The target was a CBS domain-containing protein.

Target sequence: MRVKEWMSASPTTTDPKTSMSEARELMRRKGIRHLLVTEGERLVGIVTDRDIRLNLPSPATSLSVWEINYLLTKLTVGDVMTKFVITVEPGRPIEEAARLMLEHRIGALPVVEDGLLVGILTETDLLRAFVYSQSAAPQPAAVGPPVTARG

Starting minibinder sequence: HERRERRRERDREFLKLEFRIYAIYIIADLIIDFLYDEIEELEELIAEGGEGREEYERAIRIFRRAIRIFEKAKRRLQRLYERLKREYERAQ

Here is the predicted structure of the unmutated complex.
Amino acid sequence: MRVKEWMSASPTTTDPKTSMSEARELMRRKGIRHLLVTEGERLVGIVTDRDIRLNLPSPATSLSVWEINYLLTKLTVGDVMTKFVITVEPGRPIEEAARLMLEHRIGALPVVEDGLLVGILTETDLLRAFVYSQSAAPQPAAVGPPVTARG
Amino acid sequence: HERRERRRERDREFLKLEFRIYAIYIIADLIIDFLYDEIEELEELIAEGGEGREEYERAIRIFRRAIRIFEKAKRRLQRLYERLKREYERAQ
Repeated sequence: MRVKEWMSASPTTTDPKTSMSEARELMRRKGIRHLLVTEGERLVGIVTDRDIRLNLPSPATSLSVWEINYLLTKLTVGDVMTKFVITVEPGRPIEEAARLMLEHRIGALPVVEDGLLVGILTETDLLRAFVYSQSAAPQPAAVGPPVTARG
Repeated sequence: HERRERRRERDREFLKLEFRIYAIYIIADLIIDFLYDEIEELEELIAEGGEGREEYERAIRIFRRAIRIFEKAKRRLQRLYERLKREYERAQ
């Protein structure tokens, strides 16, 4: 199994000046938890919904929901993003991508080929690939229902 | 030639073991994300007012405790992986 077979080929990107509120809304609308951060075509970072949660005051604080939402409009993706992004090539084995995520404690890898961003591979993608490898499971759910071929 | 083939087979087997460890790690991580989503939904219900605030607050406390348990499980899995990797490297 290769990274290309399980990655999302049109990754959602954002800009370092995007507010955390806008980034969270984009993630919710797209049903994703990871955004790649670009300046023009250059990959400069990655941000996750959990990164945003961890950069807010503890839920045990006295801040109201309103105060928390206000802070999300003022803080930017550039303030919280991971800047030293580890990447992977689409031809690499999926298990090597899993090793990178485990060793570096990261939940997603931008996929780069010939200096070009071509996709993103996430924890969810790896879990689907793992389940597939343990059974005669259908093709990855991200690409749709199994192909019903009559051989 | 035979030594090289046996080494390649051991490397493939160890990579499969690493993937199994990471699969368990991912499951814990996804459960944590689910619990945070549930907590946020409960906090919105509390903010809207109405009946059930005490039940919602109790559920939030339970979910936060569960998050801490899964975070600890992730750390244990990371330490297991590091130990297994060292043992594998010594056996080379």

All structures and binding effects here were computed, so experiments might show something different.

The first variant carried L30Y, and predicted binding went down. Leu30, on the binder's first helix, had only grazed target Glu123, Thr124 and Leu127. Tyrosine made no lasting contact there, and binder Tyr25 and Ile26 lost their packing against target Leu102 and Leu126, respectively. The larger ring may have disturbed how the helix sat. The starting sequence remained the working design.

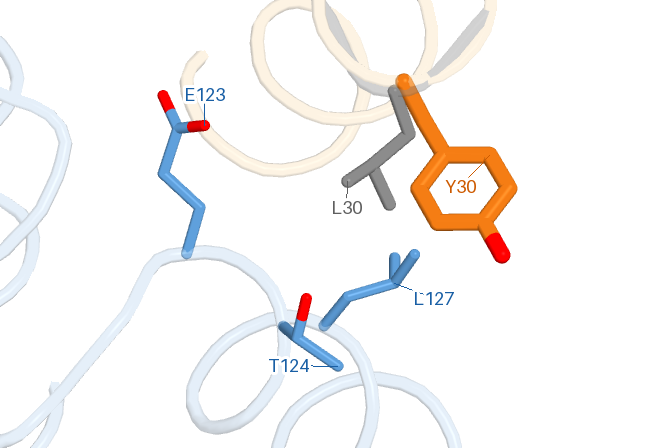
L30Y beside target Glu123, Thr124 and Leu127, with the old side chain in gray, the new one in orange and target residues in blue. These views use one predicted model apiece and draw its polar contacts as dashes; the text follows the consensus of the predictions, so the two can differ.

When D33W was put into the binder, predicted affinity fell sharply. Asp33, on the first helix, had formed salt bridges with target Arg33 and Arg50. With tryptophan there, the binder could not be placed reliably on the target. A bulky, neutral ring cannot form those ion pairs, which probably contributed to the loss.

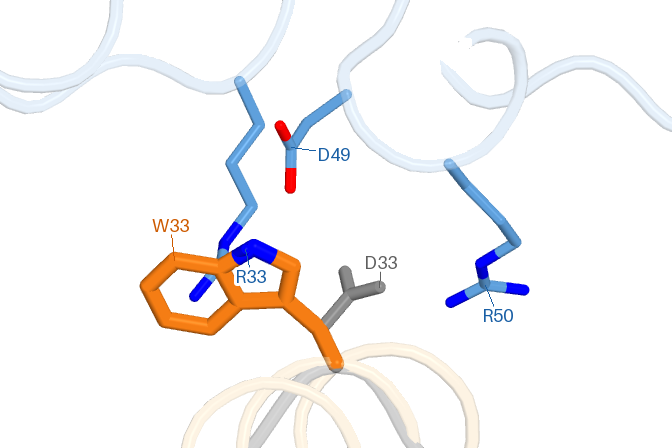
D33W overlaid on the working design's pose, near target Arg33, Asp49 and Arg50.

When D33N was modeled, the complex was destabilized. Asparagine still lay against target Arg33 and hydrogen-bonded to Arg50, but the salt bridges were gone. Because asparagine has nearly the shape of aspartate, this variant suggested that the negative charge itself mattered, even with the target's acidic Glu123 nearby.

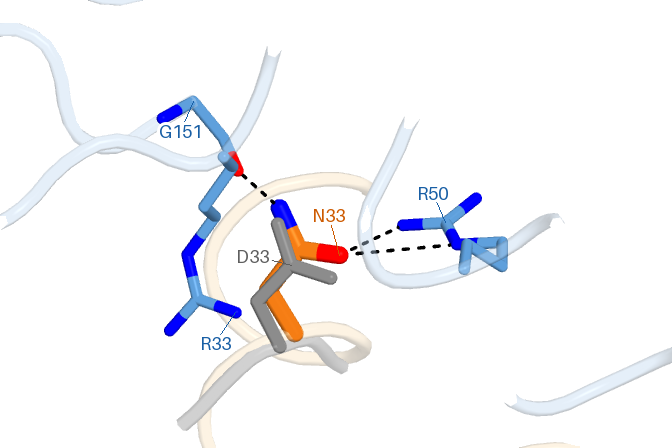
D33N with target Arg33 and Arg50.

With Y22K in place, the binder was predicted to bind far worse. Tyr22, on the first helix, had rested against target Ala98, Met101, Leu102 and Leu126 and hydrogen-bonded to the backbone of Ile106. No dependable binding arrangement emerged for the variant. A likely reason was the cost of stripping water from a charged lysine among nonpolar side chains.

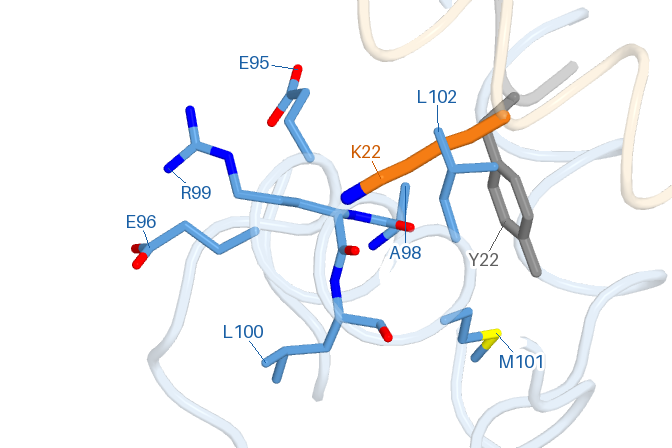
Y22K overlaid on the working design's pose, near target Ala98, Arg99, Met101 and Leu102.

Applying Y22L left predicted binding roughly flat. Leucine kept the contacts with target Ala98 and Leu102 but gave up those with Met101 and Leu126, along with the backbone hydrogen bond. Apparently a smaller nonpolar side chain could serve as well as tyrosine. With no clear gain, the edit was not kept.

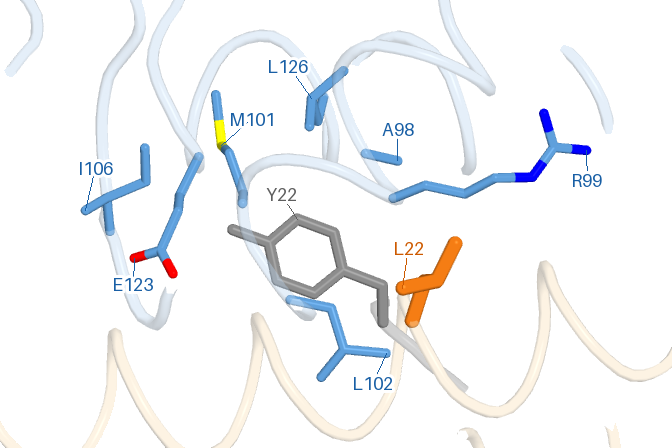
Y22L among target Ala98, Met101, Leu102, Ile106 and Leu126.

When D29N was introduced, predicted affinity held. On the first helix, Asp29 had formed a salt bridge with target Arg50 while lying close to the like charge of Glu123. Asparagine touched both residues and hydrogen-bonded to Glu123. Lost attraction and relieved repulsion may have roughly canceled, and the working design retained Asp29.

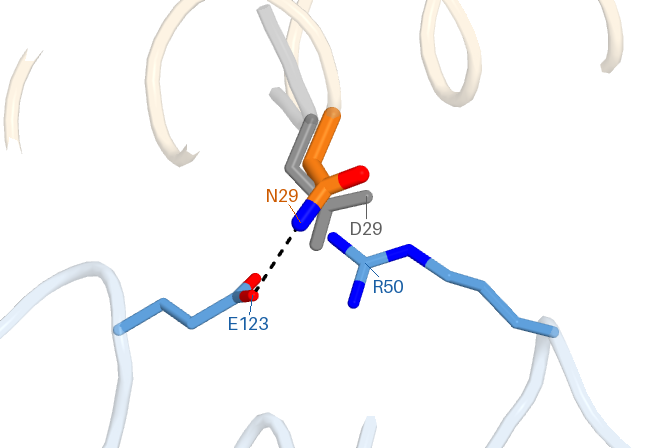
D29N with target Arg50 and Glu123.

Modeling K85E left the stability of the complex about the same. Lys85, on the binder's second helix, had paired with target Glu103. Glutamate paired with target Arg99 instead, although it now shared a charge with nearby Glu103. This mixed surface seemed to offer a partner to either sign, and the edit was not adopted.

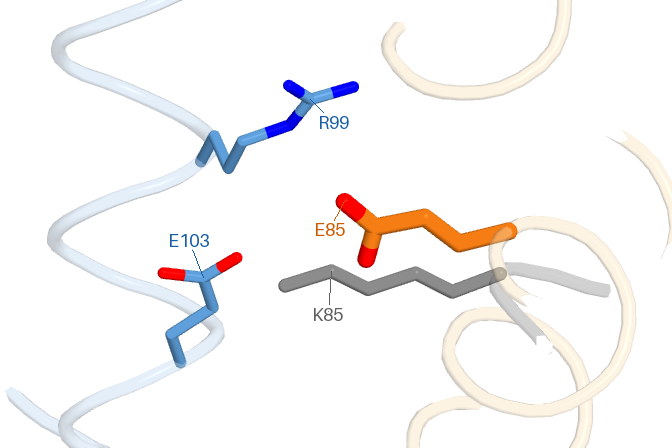
K85E with target Arg99 and Glu103.

With Y22N, the binder was expected to bind much more weakly. Where tyrosine had covered target Ala98, Met101, Leu102 and Leu126, the asparagine variant gave no trustworthy structure from which to read contacts. Leucine, of similar size, had been tolerated, so the trouble was probably the polarity of the amide on a hydrophobic patch.

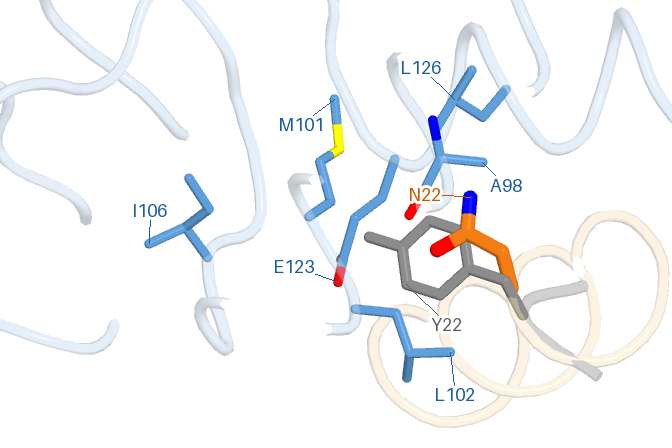
Y22N overlaid on the working design's pose, near target Ala98, Met101, Leu102 and Leu126.

Applying L30D sent predicted binding steeply down. Leucine's light contacts with target Glu123, Thr124 and Leu127 shrank to a glancing one with Leu127, too small a change to explain so large a loss. One possibility was that aspartate paid a penalty for sitting near both a hydrophobic side chain and an acidic one.

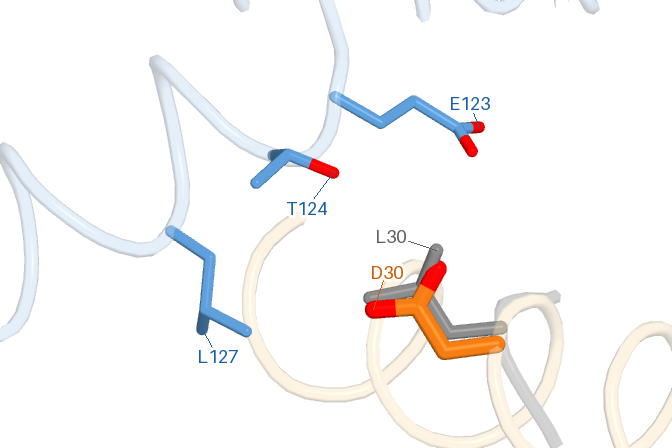
L30D beside target Glu123, Thr124 and Leu127.

When F19L was put into the binder, computed affinity held about level. Phe19, on the first helix, had spread across target Ile94, Glu95, Ala98 and Phe130, whereas leucine reached only Phe130. Elsewhere, binder Arg20 lost its contact with Phe130, and binder Gln78 gained a hydrogen bond to target Arg105. The aromatic ring appeared dispensable, but leucine offered no advantage, so Phe19 stayed.

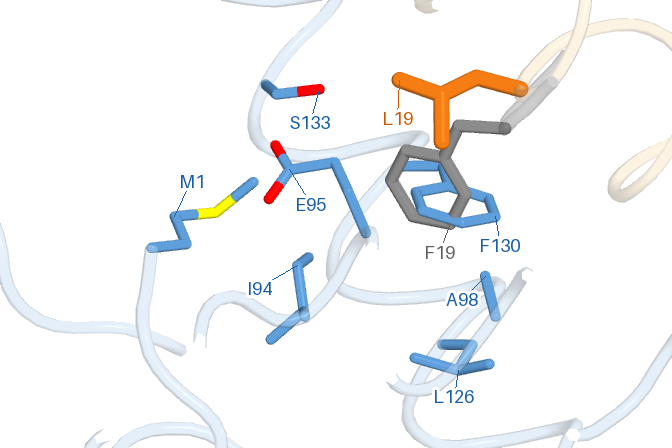
F19L with target Ile94, Glu95, Ala98 and Phe130.

When D33R was modeled, the complex was strongly destabilized. The edit replaced the acidic partner of target Arg33 and Arg50 with another positive charge, and the binder no longer settled into a credible position. Repulsion was a likely cause, perhaps compounded by bulk. As with tryptophan and asparagine, giving up the carboxylate at this position appeared costly.

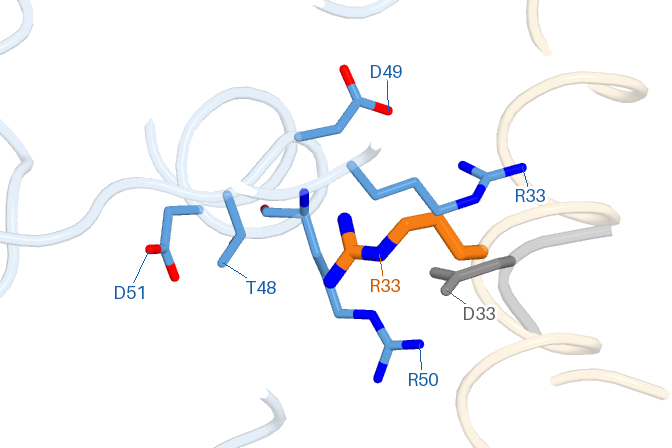
D33R overlaid on the working design's pose, near target Arg33, Asp49 and Arg50.

With Y25N in place, the binder was predicted to hold the target far less well. Tyr25, on the first helix, had lain against target Leu102, and the variant's placement was too uncertain to assign new contacts. A short, polar side chain presumably could not cover that leucine as the ring had. Asparagine is also a poor helix former, which may have added to the loss.

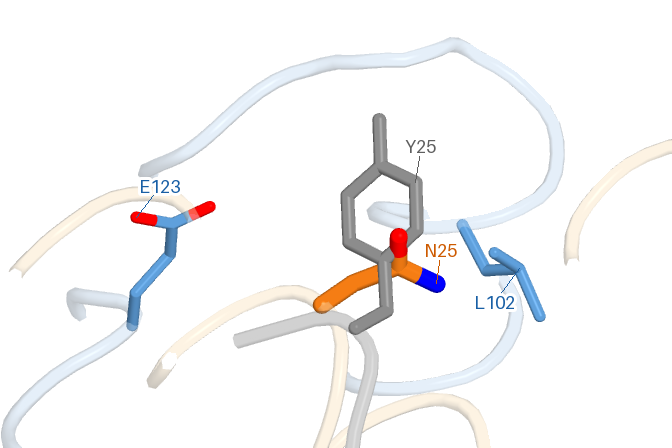
Y25N overlaid on the working design's pose, near target Leu102 and Glu123.

When Q78Y was applied, predicted binding went up. Gln78, on the second helix, had hydrogen-bonded to the backbone of target Leu102. Tyrosine rested against target Leu102 and Arg105 and hydrogen-bonded to the backbone of Glu103. The ring probably helped by burying more surface while still offering a polar group. Contacts on the first helix shifted too: binder Asp33 gained a salt bridge with target Arg53, while binder Ile26 left target Leu126. This variant became the working design, and Tyr78 was carried forward.

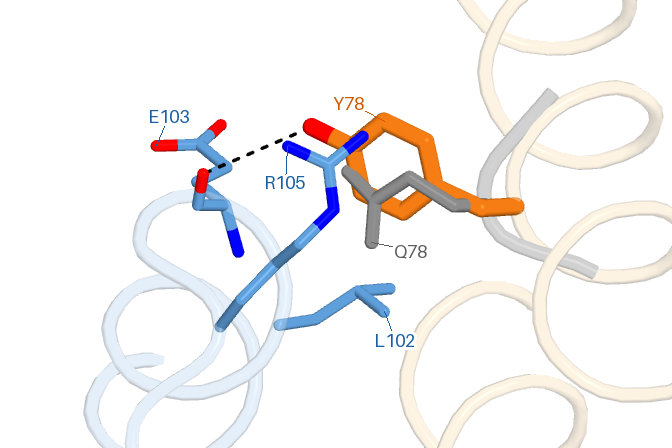
Q78Y with target Leu102, Glu103 and Arg105.

When Y36H was added to the new working design, predicted affinity stayed about the same. Tyr36, on the first helix, had leaned on target Arg53. Histidine kept that contact and added a hydrogen bond to the same arginine. An exposed hydrogen bond competes with water and often yields little, which may be why the two rings performed alike. The edit was set aside.

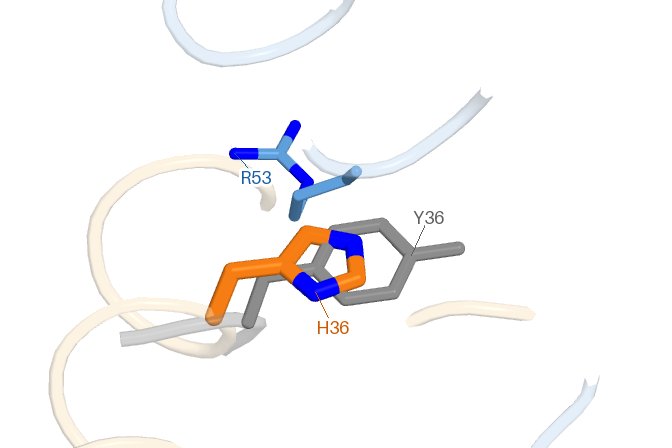
Y36H beside target Arg53.

Modeling Y22W gave a less stable complex. Tryptophan kept tyrosine's packing partners and also reached target Glu123 and Leu127, but it lacked the hydrogen bond to the Ile106 backbone. Binder Asp29 lost its packing against target Glu123, and binder Tyr81 lost its hydrogen bond to target Glu103. Although it touched more of the target, the larger ring may have crowded the site and strained the fit around it.

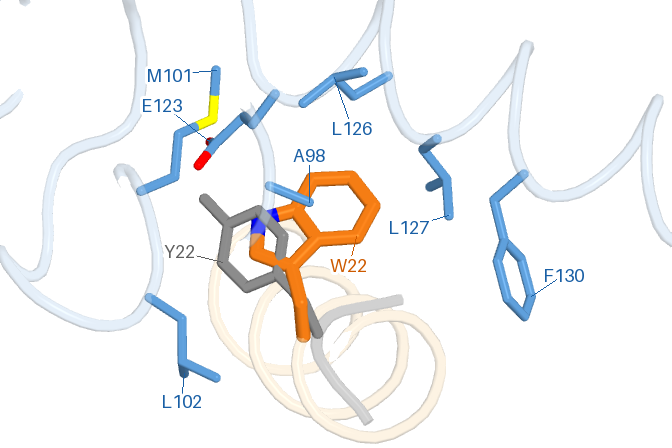
Y22W among target Ala98, Met101, Leu102, Glu123, Leu126 and Leu127.

With R20N, the binder was expected to bind worse. Arg20, on the first helix, had lain against target Phe130, whereas asparagine only brushed Phe130 and Gln134. Binder Leu15 also came away from target Glu95, Glu96 and Arg99, though binder Tyr22 and Ile26 picked up contacts. Arginine's long side chain seemed to supply packing that the short amide could not, and it was retained.

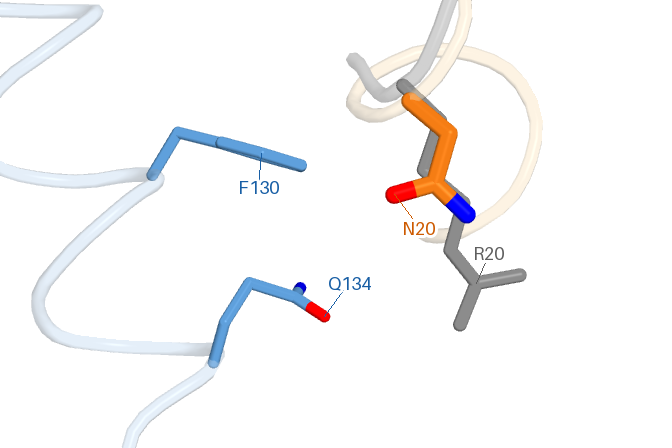
R20N with target Phe130 and Gln134.

Applying R64I left computed binding essentially flat. Arg64, on the second helix, had rested on target Pro59, and isoleucine merely skimmed Pro59 and Ala60. Since loosening it made so little difference, this contact with a target loop was probably peripheral. The working design was unchanged.

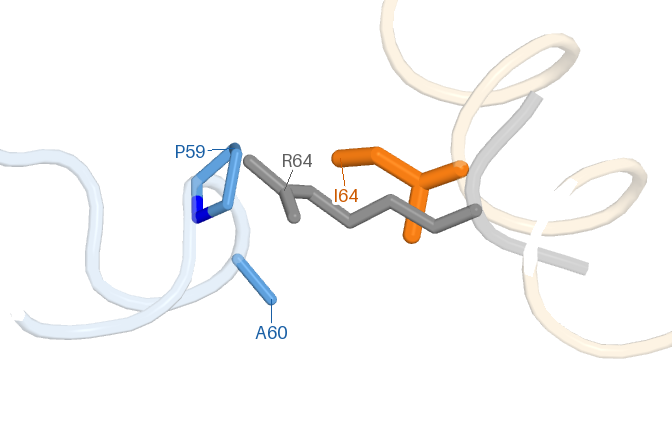
R64I beside target Pro59 and Ala60.

When Y22A was put into the binder, predicted affinity rose. Alanine touched only target Ala98 and Leu102, giving up Met101, Leu126 and the hydrogen bond to Ile106, so its own contacts did not explain the gain. Its neighbors shifted, however: binder Ile21 now met target Leu102, and binder Ile26 moved from target Leu127 to Leu126. A small nonpolar side chain may have let the helix seat more comfortably, and alanine also favors helical structure. That reading agreed with the tolerance of leucine, the loss with bulky tryptophan and the large losses with lysine and asparagine. The edit was kept.

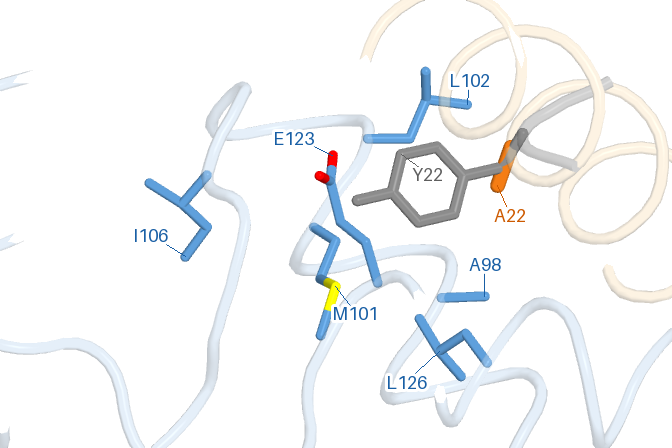
Y22A among target Ala98, Met101, Leu102, Ile106 and Leu126.

The best design overall was Y22A+Q78Y. It was predicted to bind far better than the starting minibinder, and its interface was modeled with confidence.

Final sequence: HERRERRRERDREFLKLEFRIAAIYIIADLIIDFLYDEIEELEELIAEGGEGREEYERAIRIFRRAIRIFEKAKRRLYRLYERLKREYERAQ

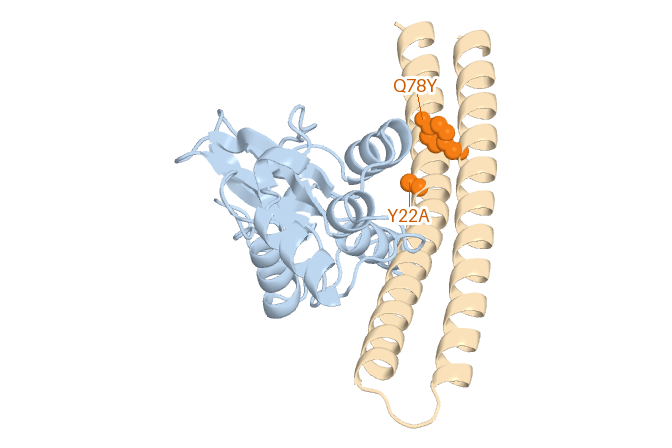
The whole final complex, with the target in pale blue, the binder in pale orange and the side chains changed by Y22A+Q78Y as orange spheres.

Taken together, the predictions favored a binder whose first helix laid a largely nonpolar face on target Ala98, Leu102, Leu126, Leu127 and Phe130, using Phe19, Ile21, Ala22, Ala23, Tyr25, Ile26 and Ile27. Binder position 22 did best when small and nonpolar, while position 19 accepted leucine as well as phenylalanine. The ring of Tyr25, the long side chain of Arg20 and the aliphatic Leu30 were each worth preserving. On the second helix, the predictions preferred tyrosine at position 78, where it joined binder Tyr81 around target Leu102 and Glu103 and also reached Arg105.

Farther along the first helix, the modeled interface set acidic side chains against the target's arginines. Binder Asp33, paired with target Arg33 and Arg50, appeared to need its negative charge, whereas Asp29 could become a neutral amide. Binder Asp37 and Glu40 also formed salt bridges but were never varied, and positions 36, 64 and 85 each tolerated the one edit tried. The predictions argued against lysine, asparagine or tryptophan at position 22, asparagine at 20 or 25, tyrosine or aspartate at 30, and removing or reversing the charge at 33.